A minibinder against a Saccharopolyspora dihydrolipoamide acyltransferase

Target sequence: MTDLHFPWPRQDPHEPGVLARWLAADGAPVRSGTAVAEVVTDGVRRTVRASASGTLWRQGAAGEHFAAGAVIGLIE

Starting binder sequence: PSPQERRRLQQRARKLLEFIQNFIARLDYYRGLRAALTGEEQAEERARVTAIIEEIEANKGGRERAFDETLRELNA

A model of the two together, with the target as the first chain:
Amino acid sequence: MTDLHFPWPRQDPHEPGVLARWLAADGAPVRSGTAVAEVVTDGVRRTVRASASGTLWRQGAAGEHFAAGAVIGLIE
Amino acid sequence: PSPQERRRLQQRARKLLEFIQNFIARLDYYRGLRAALTGEEQAEERARVTAIIEEIEANKGGRERAFDETLRELNA
């Protein structure tokens, strides 16, 4: 089991970012390195890639705000 | 199940339960937030919060089914 983390911003770590959308469905198989979500932090849209291969379980929902490093999903 | 498989299933069950508890807390928060958005000018924000709630509800349902299946495997 491997947590999927909201990425760290380059500038202000205190400013929360937003989970813009998921690119992989809840319960879907994913491979390591596959794009699974888009986030916006520091005004920049970033791609979150799967940290492991396995089944993606979404924790965060599109539109929610997250601090850097927060758990937004699980891969098992 | 073997001792190794039992330990793995127990770890999975614990993690899934933590996610379910997290979903419950967030649903309470967002349902309260939505209840406070009563104005016509707040309709768009109310719709965004509703979408978050619906996504969390769907993901919670999937996690609950996975949790129940994990418990059944432990009892097999």

The target is the dihydrolipoamide acyltransferase (E2) component of a Saccharopolyspora pyruvate/2-oxoglutarate dehydrogenase complex, possibly a single domain of it. The site spans target strands and loops from W57 to E64, together with M1, D3, W22, D26, L74 and E76. The 76-residue binder meets it with two helices. Nothing here is measured: all structures and effects on binding are a model's predictions. Each design is made from, and compared with, the best so far, called the reference.

Design 1 makes E55→M in helix 2 and is predicted to impair binding. The glutamate forms a salt bridge with target R58 and a hydrogen bond to the target backbone at A62. Methionine rests against target A61 and A62, but this nonpolar contact apparently cannot replace the polar ones.

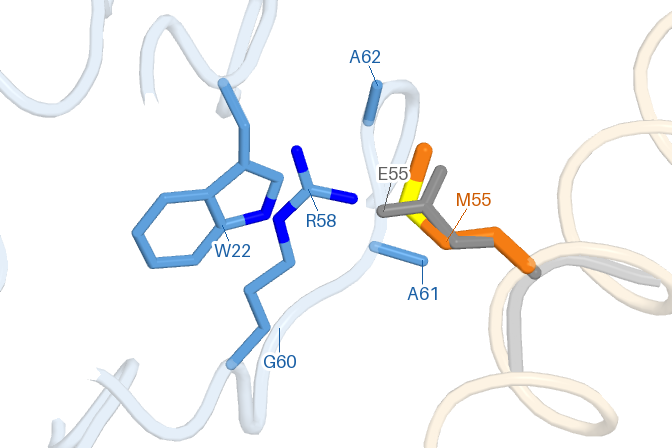
E55→M near target W22, R58, A61 and A62, with the old side chain gray, the new one orange and target residues blue. In every panel, a dashed line is a polar contact in that particular model; the discussion ignores those that don't recur across predictions.

Design 2, F19→M in helix 1, is predicted to improve binding greatly. Both side chains lie against target Q59 and L74, but with methionine the binder backbone at this position also hydrogen-bonds to Q59. Replacing the bulky phenyl ring may let the helix settle into a better position. This design becomes the reference.

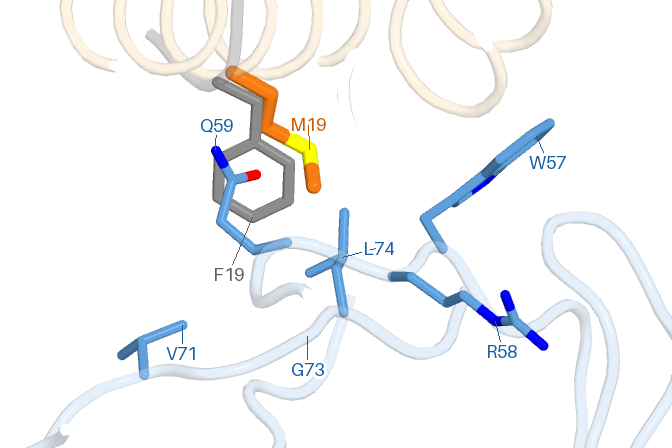
F19→M with target W57, Q59 and L74.

Design 3 places R12→V in helix 1, and the predicted effect is neutral. The arginine's salt bridge to target E76 and contact with target M1 disappear. Valine still touches E76, while binder L16 and M19 gain contact with target W57. The charge pair looks dispensable, and the reference stays.

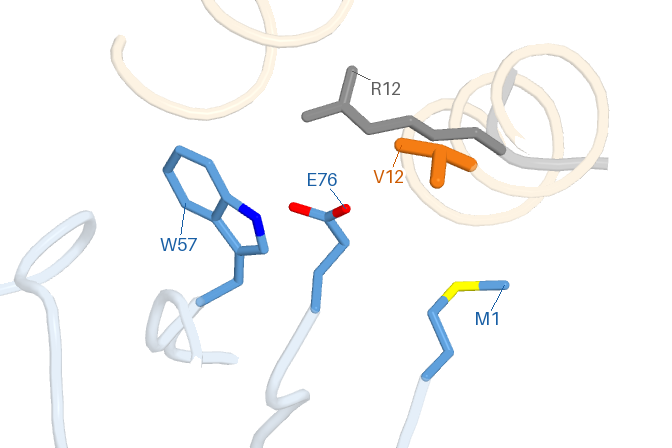
R12→V with target M1, W57 and E76.

Design 4, R12→G, is predicted to destabilize the complex. Glycine keeps no steady contact with the target, although binder M19 again reaches target W57. Since valine loses the same salt bridge without penalty, the likelier cause is glycine's low helix propensity or its lack of any side chain.

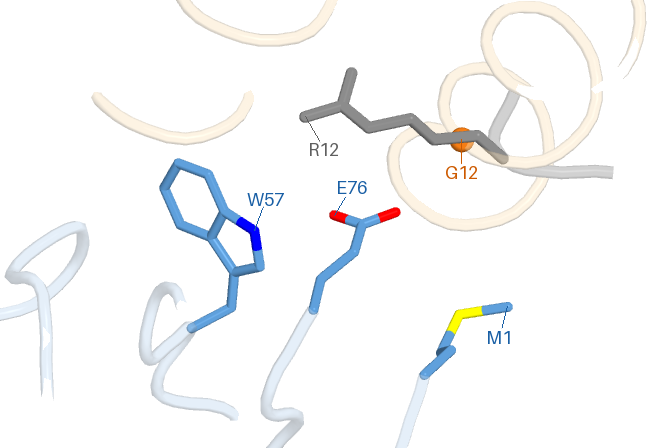
R12→G with target M1, W57 and E76.

In design 5, E55→V has a negative predicted effect. Valine retains contact with target A61 but gives up the salt bridge to target R58 and the hydrogen bonds to target W22 and the A62 backbone. Binder N59 also loses touch with target D26 and R58. As with methionine, a nonpolar side chain seems ill suited to these polar partners.

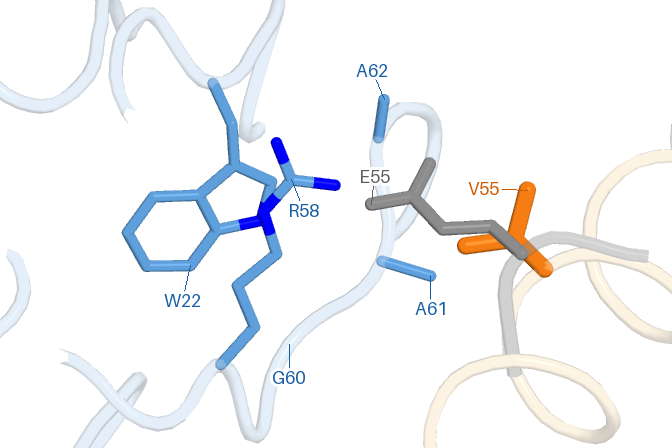
E55→V with target W22, R58, A61 and A62.

Design 6 introduces L16→F in helix 1 and is predicted to stabilize the complex. Leucine has no consistent target contact, whereas phenylalanine reaches target W57, which binder M19 now touches too. The larger ring probably helps by covering more of the tryptophan's nonpolar surface. The reference now carries both F19→M and L16→F.

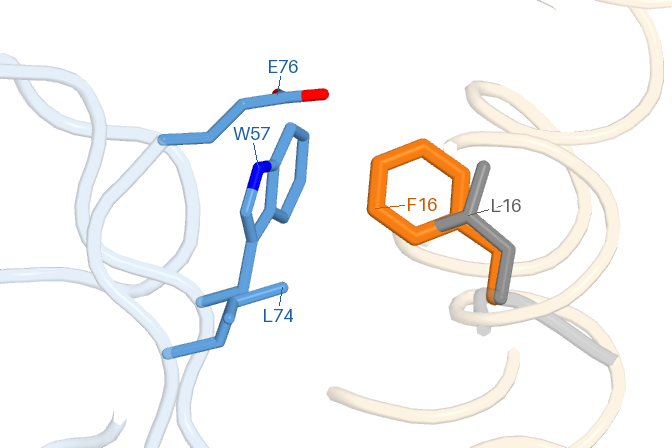
L16→F with target W57, L74 and E76.

Design 7, M19→R, leaves predicted binding about the same. Arginine trades contacts with target W57 and L74 for a salt bridge to target D3, and its backbone stays bonded to target Q59. Elsewhere, binder F16 gains target L74 and E76, while binder R63 loses its salt bridge to target D26. The gains and losses may cancel, and the edit is not kept.

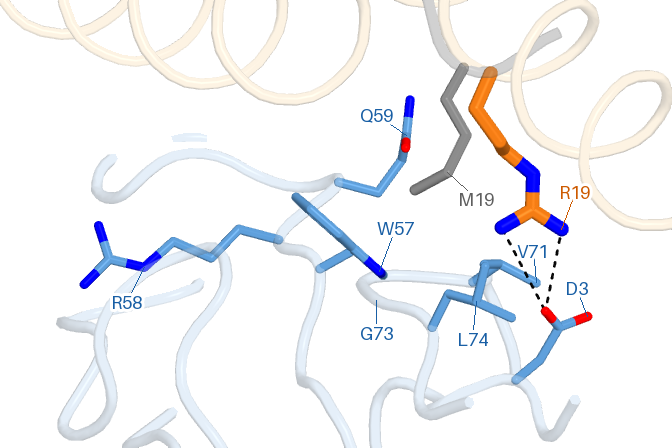
M19→R with target D3, W57, Q59 and L74.

For design 8, M19→H, the predicted effect is neutral. Histidine keeps the contacts with target Q59 and L74, including its backbone hydrogen bond, and adds a side-chain bond to Q59. It loses target W57, and binder K15 no longer pairs with target D3. The added bond brings no net gain, so methionine stays.

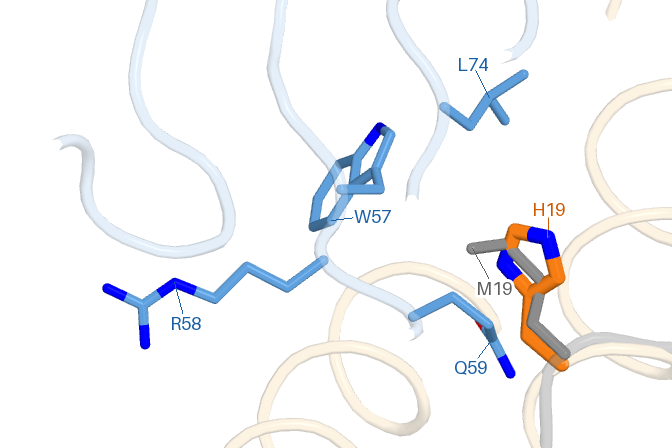
M19→H with target W57, Q59 and L74.

Design 9 makes R63→V in helix 2, with little predicted change in binding. Valine remains against target W57 but lacks the arginine's salt bridge to target D26 and hydrogen bond to the target R58 backbone. Binder F16 picks up target L74, which may compensate. The polar contacts here seem optional, and the reference is unchanged.

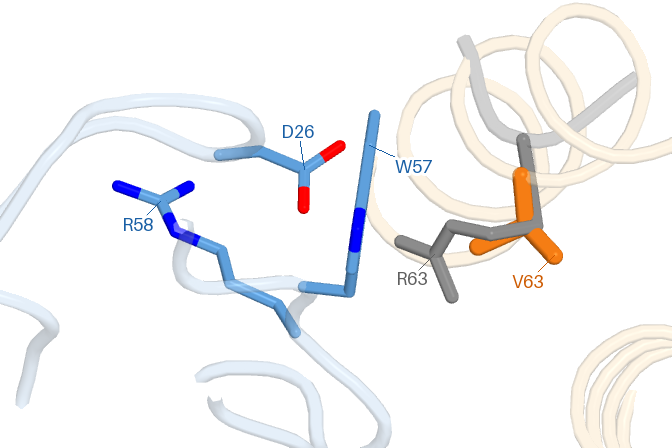
R63→V with target D26, W57 and R58.

Design 10, K15→R in helix 1, is predicted neither to improve nor to impair binding. Either side chain lies along target M1 and L74 and forms a salt bridge with target D3. A long chain ending in a positive charge seems to serve equally in both forms, and lysine is retained.

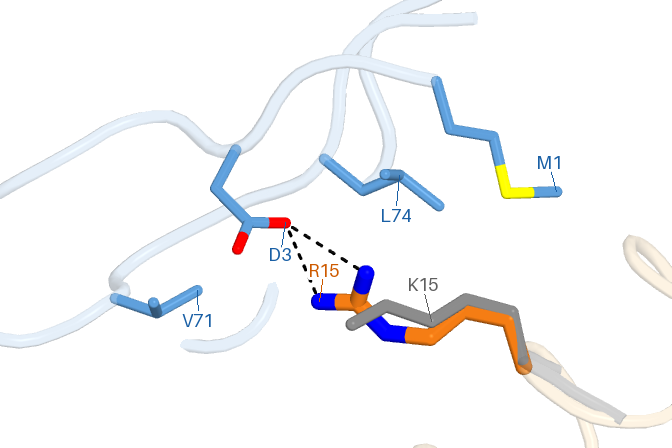
K15→R with target M1, D3 and L74.

Design 11 carries R63→W and is predicted to destabilize the complex severely. Tryptophan touches target W57, R58 and L74 and preserves the bond to the R58 backbone, but loses the salt bridge to target D26. Binder M19 also parts from target W57 and L74. Valine does without that salt bridge, so the likelier problem is a large ring disturbing the fit of its neighbors.

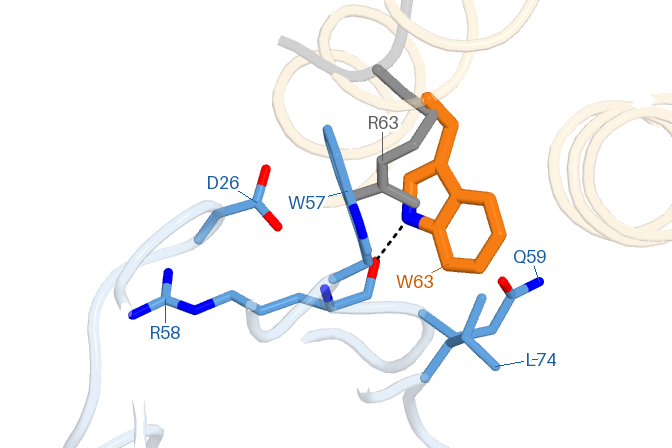
R63→W with target D26, W57, R58 and L74.

In design 12, R26→L in helix 1, the predicted effect is strongly negative. Arginine pairs with target E64 and hydrogen-bonds to the target Q59 backbone, whereas the shorter, uncharged leucine only grazes them. Binder M19 and N22 lose their hydrogen bonds to target Q59 as well, suggesting that the arginine anchors a wider polar network.

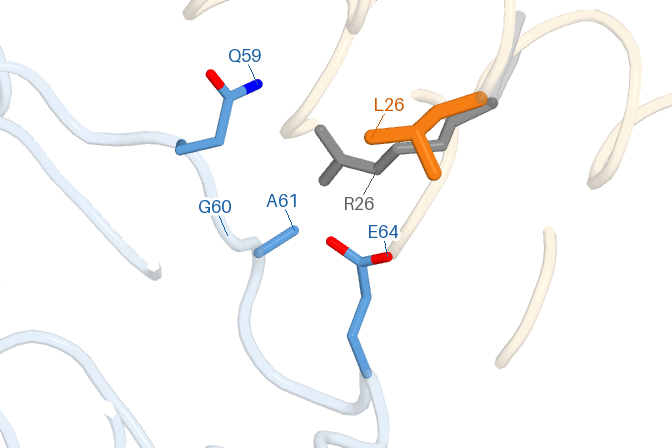
R26→L with target Q59, G60, A61 and E64.

Design 13, Q11→R in helix 1, has no appreciable predicted effect and is not carried forward. Both residues merely brush target M1, and the added charge finds no partner on the target.

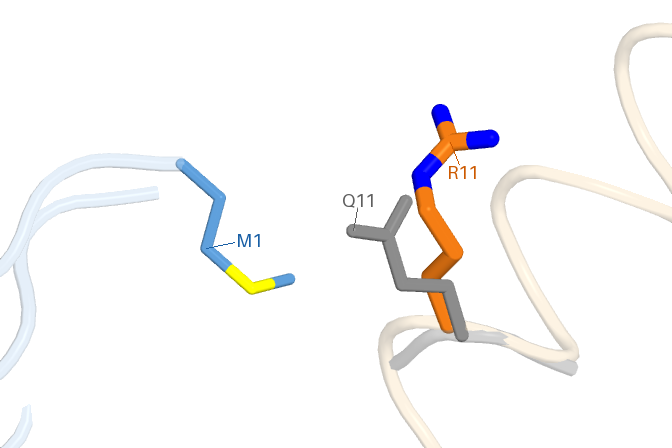
Q11→R with target M1.

With R12→A, design 14 is predicted to bind about as well as the reference. Alanine loses the salt bridge to target E76 and scarcely reaches that residue or target M1, though binder F16 gains contact with E76. That so small a side chain suffices points to backbone flexibility as glycine's problem. The reference keeps arginine.

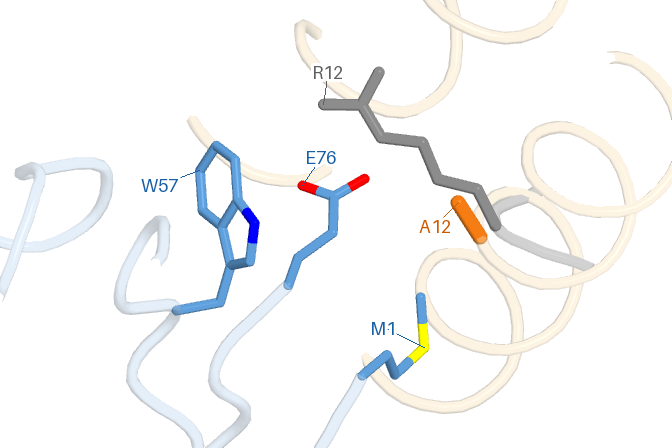
R12→A with target M1, W57 and E76.

Design 15 makes M19→N, and predicted binding holds level, so methionine remains. Asparagine gives up target W57 and L74, and binder F16 takes up contact with the latter. The binder backbone still bonds to target Q59. Methionine, arginine, histidine and asparagine all share this bond and phenylalanine lacks it, so it may matter more than side-chain polarity.

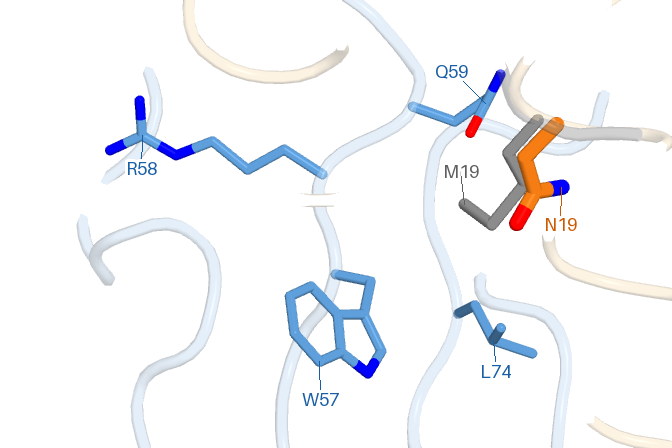
M19→N with target W57, Q59 and L74.

The predicted effect of design 16, A66→S in helix 2, is neutral. Serine sits against target W57 as alanine does, and its hydroxyl adds no hydrogen bond to the target. The edit is not kept.

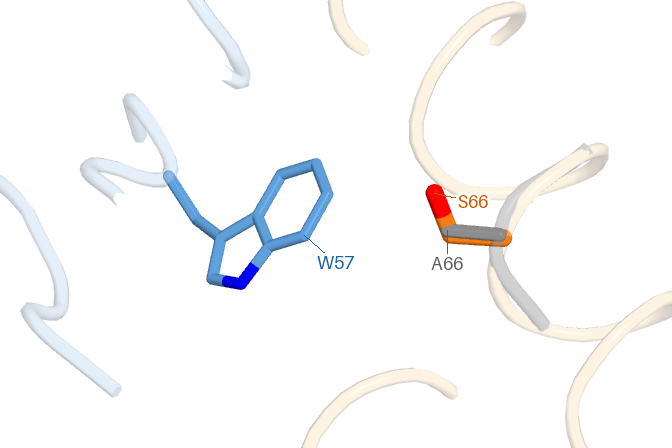
A66→S with target W57.

Design 17, R63→F, is predicted to impair binding greatly. Phenylalanine keeps contact with target W57 and loses the polar links to target D26 and R58, just as valine does, so those losses alone do not explain the result. As with tryptophan, binder M19 separates from target W57, a possible sign that aromatic bulk distorts the local fit.

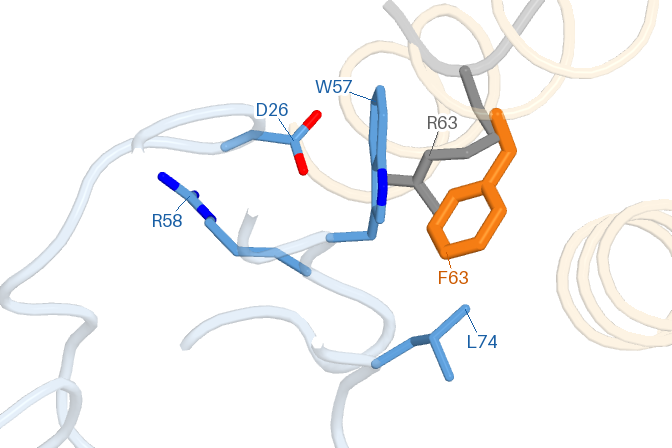
R63→F with target D26, W57, R58 and L74.

The best of the series is design 6, which combines F19→M and L16→F. It is predicted to bind far better than the start, and its interface is modelled with confidence.

Final binder sequence: PSPQERRRLQQRARKFLEMIQNFIARLDYYRGLRAALTGEEQAEERARVTAIIEEIEANKGGRERAFDETLRELNA

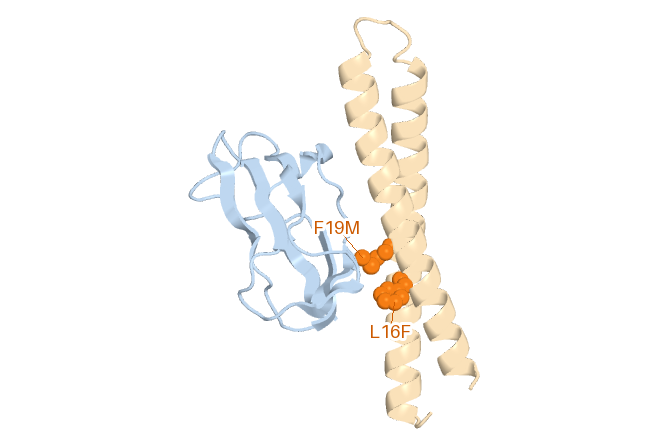
The whole final complex, with the target pale blue, the binder pale orange and the changed side chains, F16 and M19, as orange spheres.

For this target, the predictions favor polar anchors on both binder helices: arginine at 26, reaching target E64 and the Q59 backbone, and glutamate at 55, engaging target R58, W22 and the A62 backbone. They also favor phenylalanine at binder position 16 against target W57, and a residue at 19 that allows the binder backbone to bond to target Q59. Methionine does this, as do arginine, histidine and asparagine when F16 is present.

Other binder positions allow some choice: lysine or arginine at 15 beside target D3, arginine, valine or alanine at 12, arginine or valine at 63, and alanine or serine at 66. Binder N22, F23, Y30, I52 and N59 also line the interface, but their preferences are untested. The predictions argue against nonpolar replacements at 26 and 55, glycine at 12, phenylalanine at 19 and large aromatic rings at 63.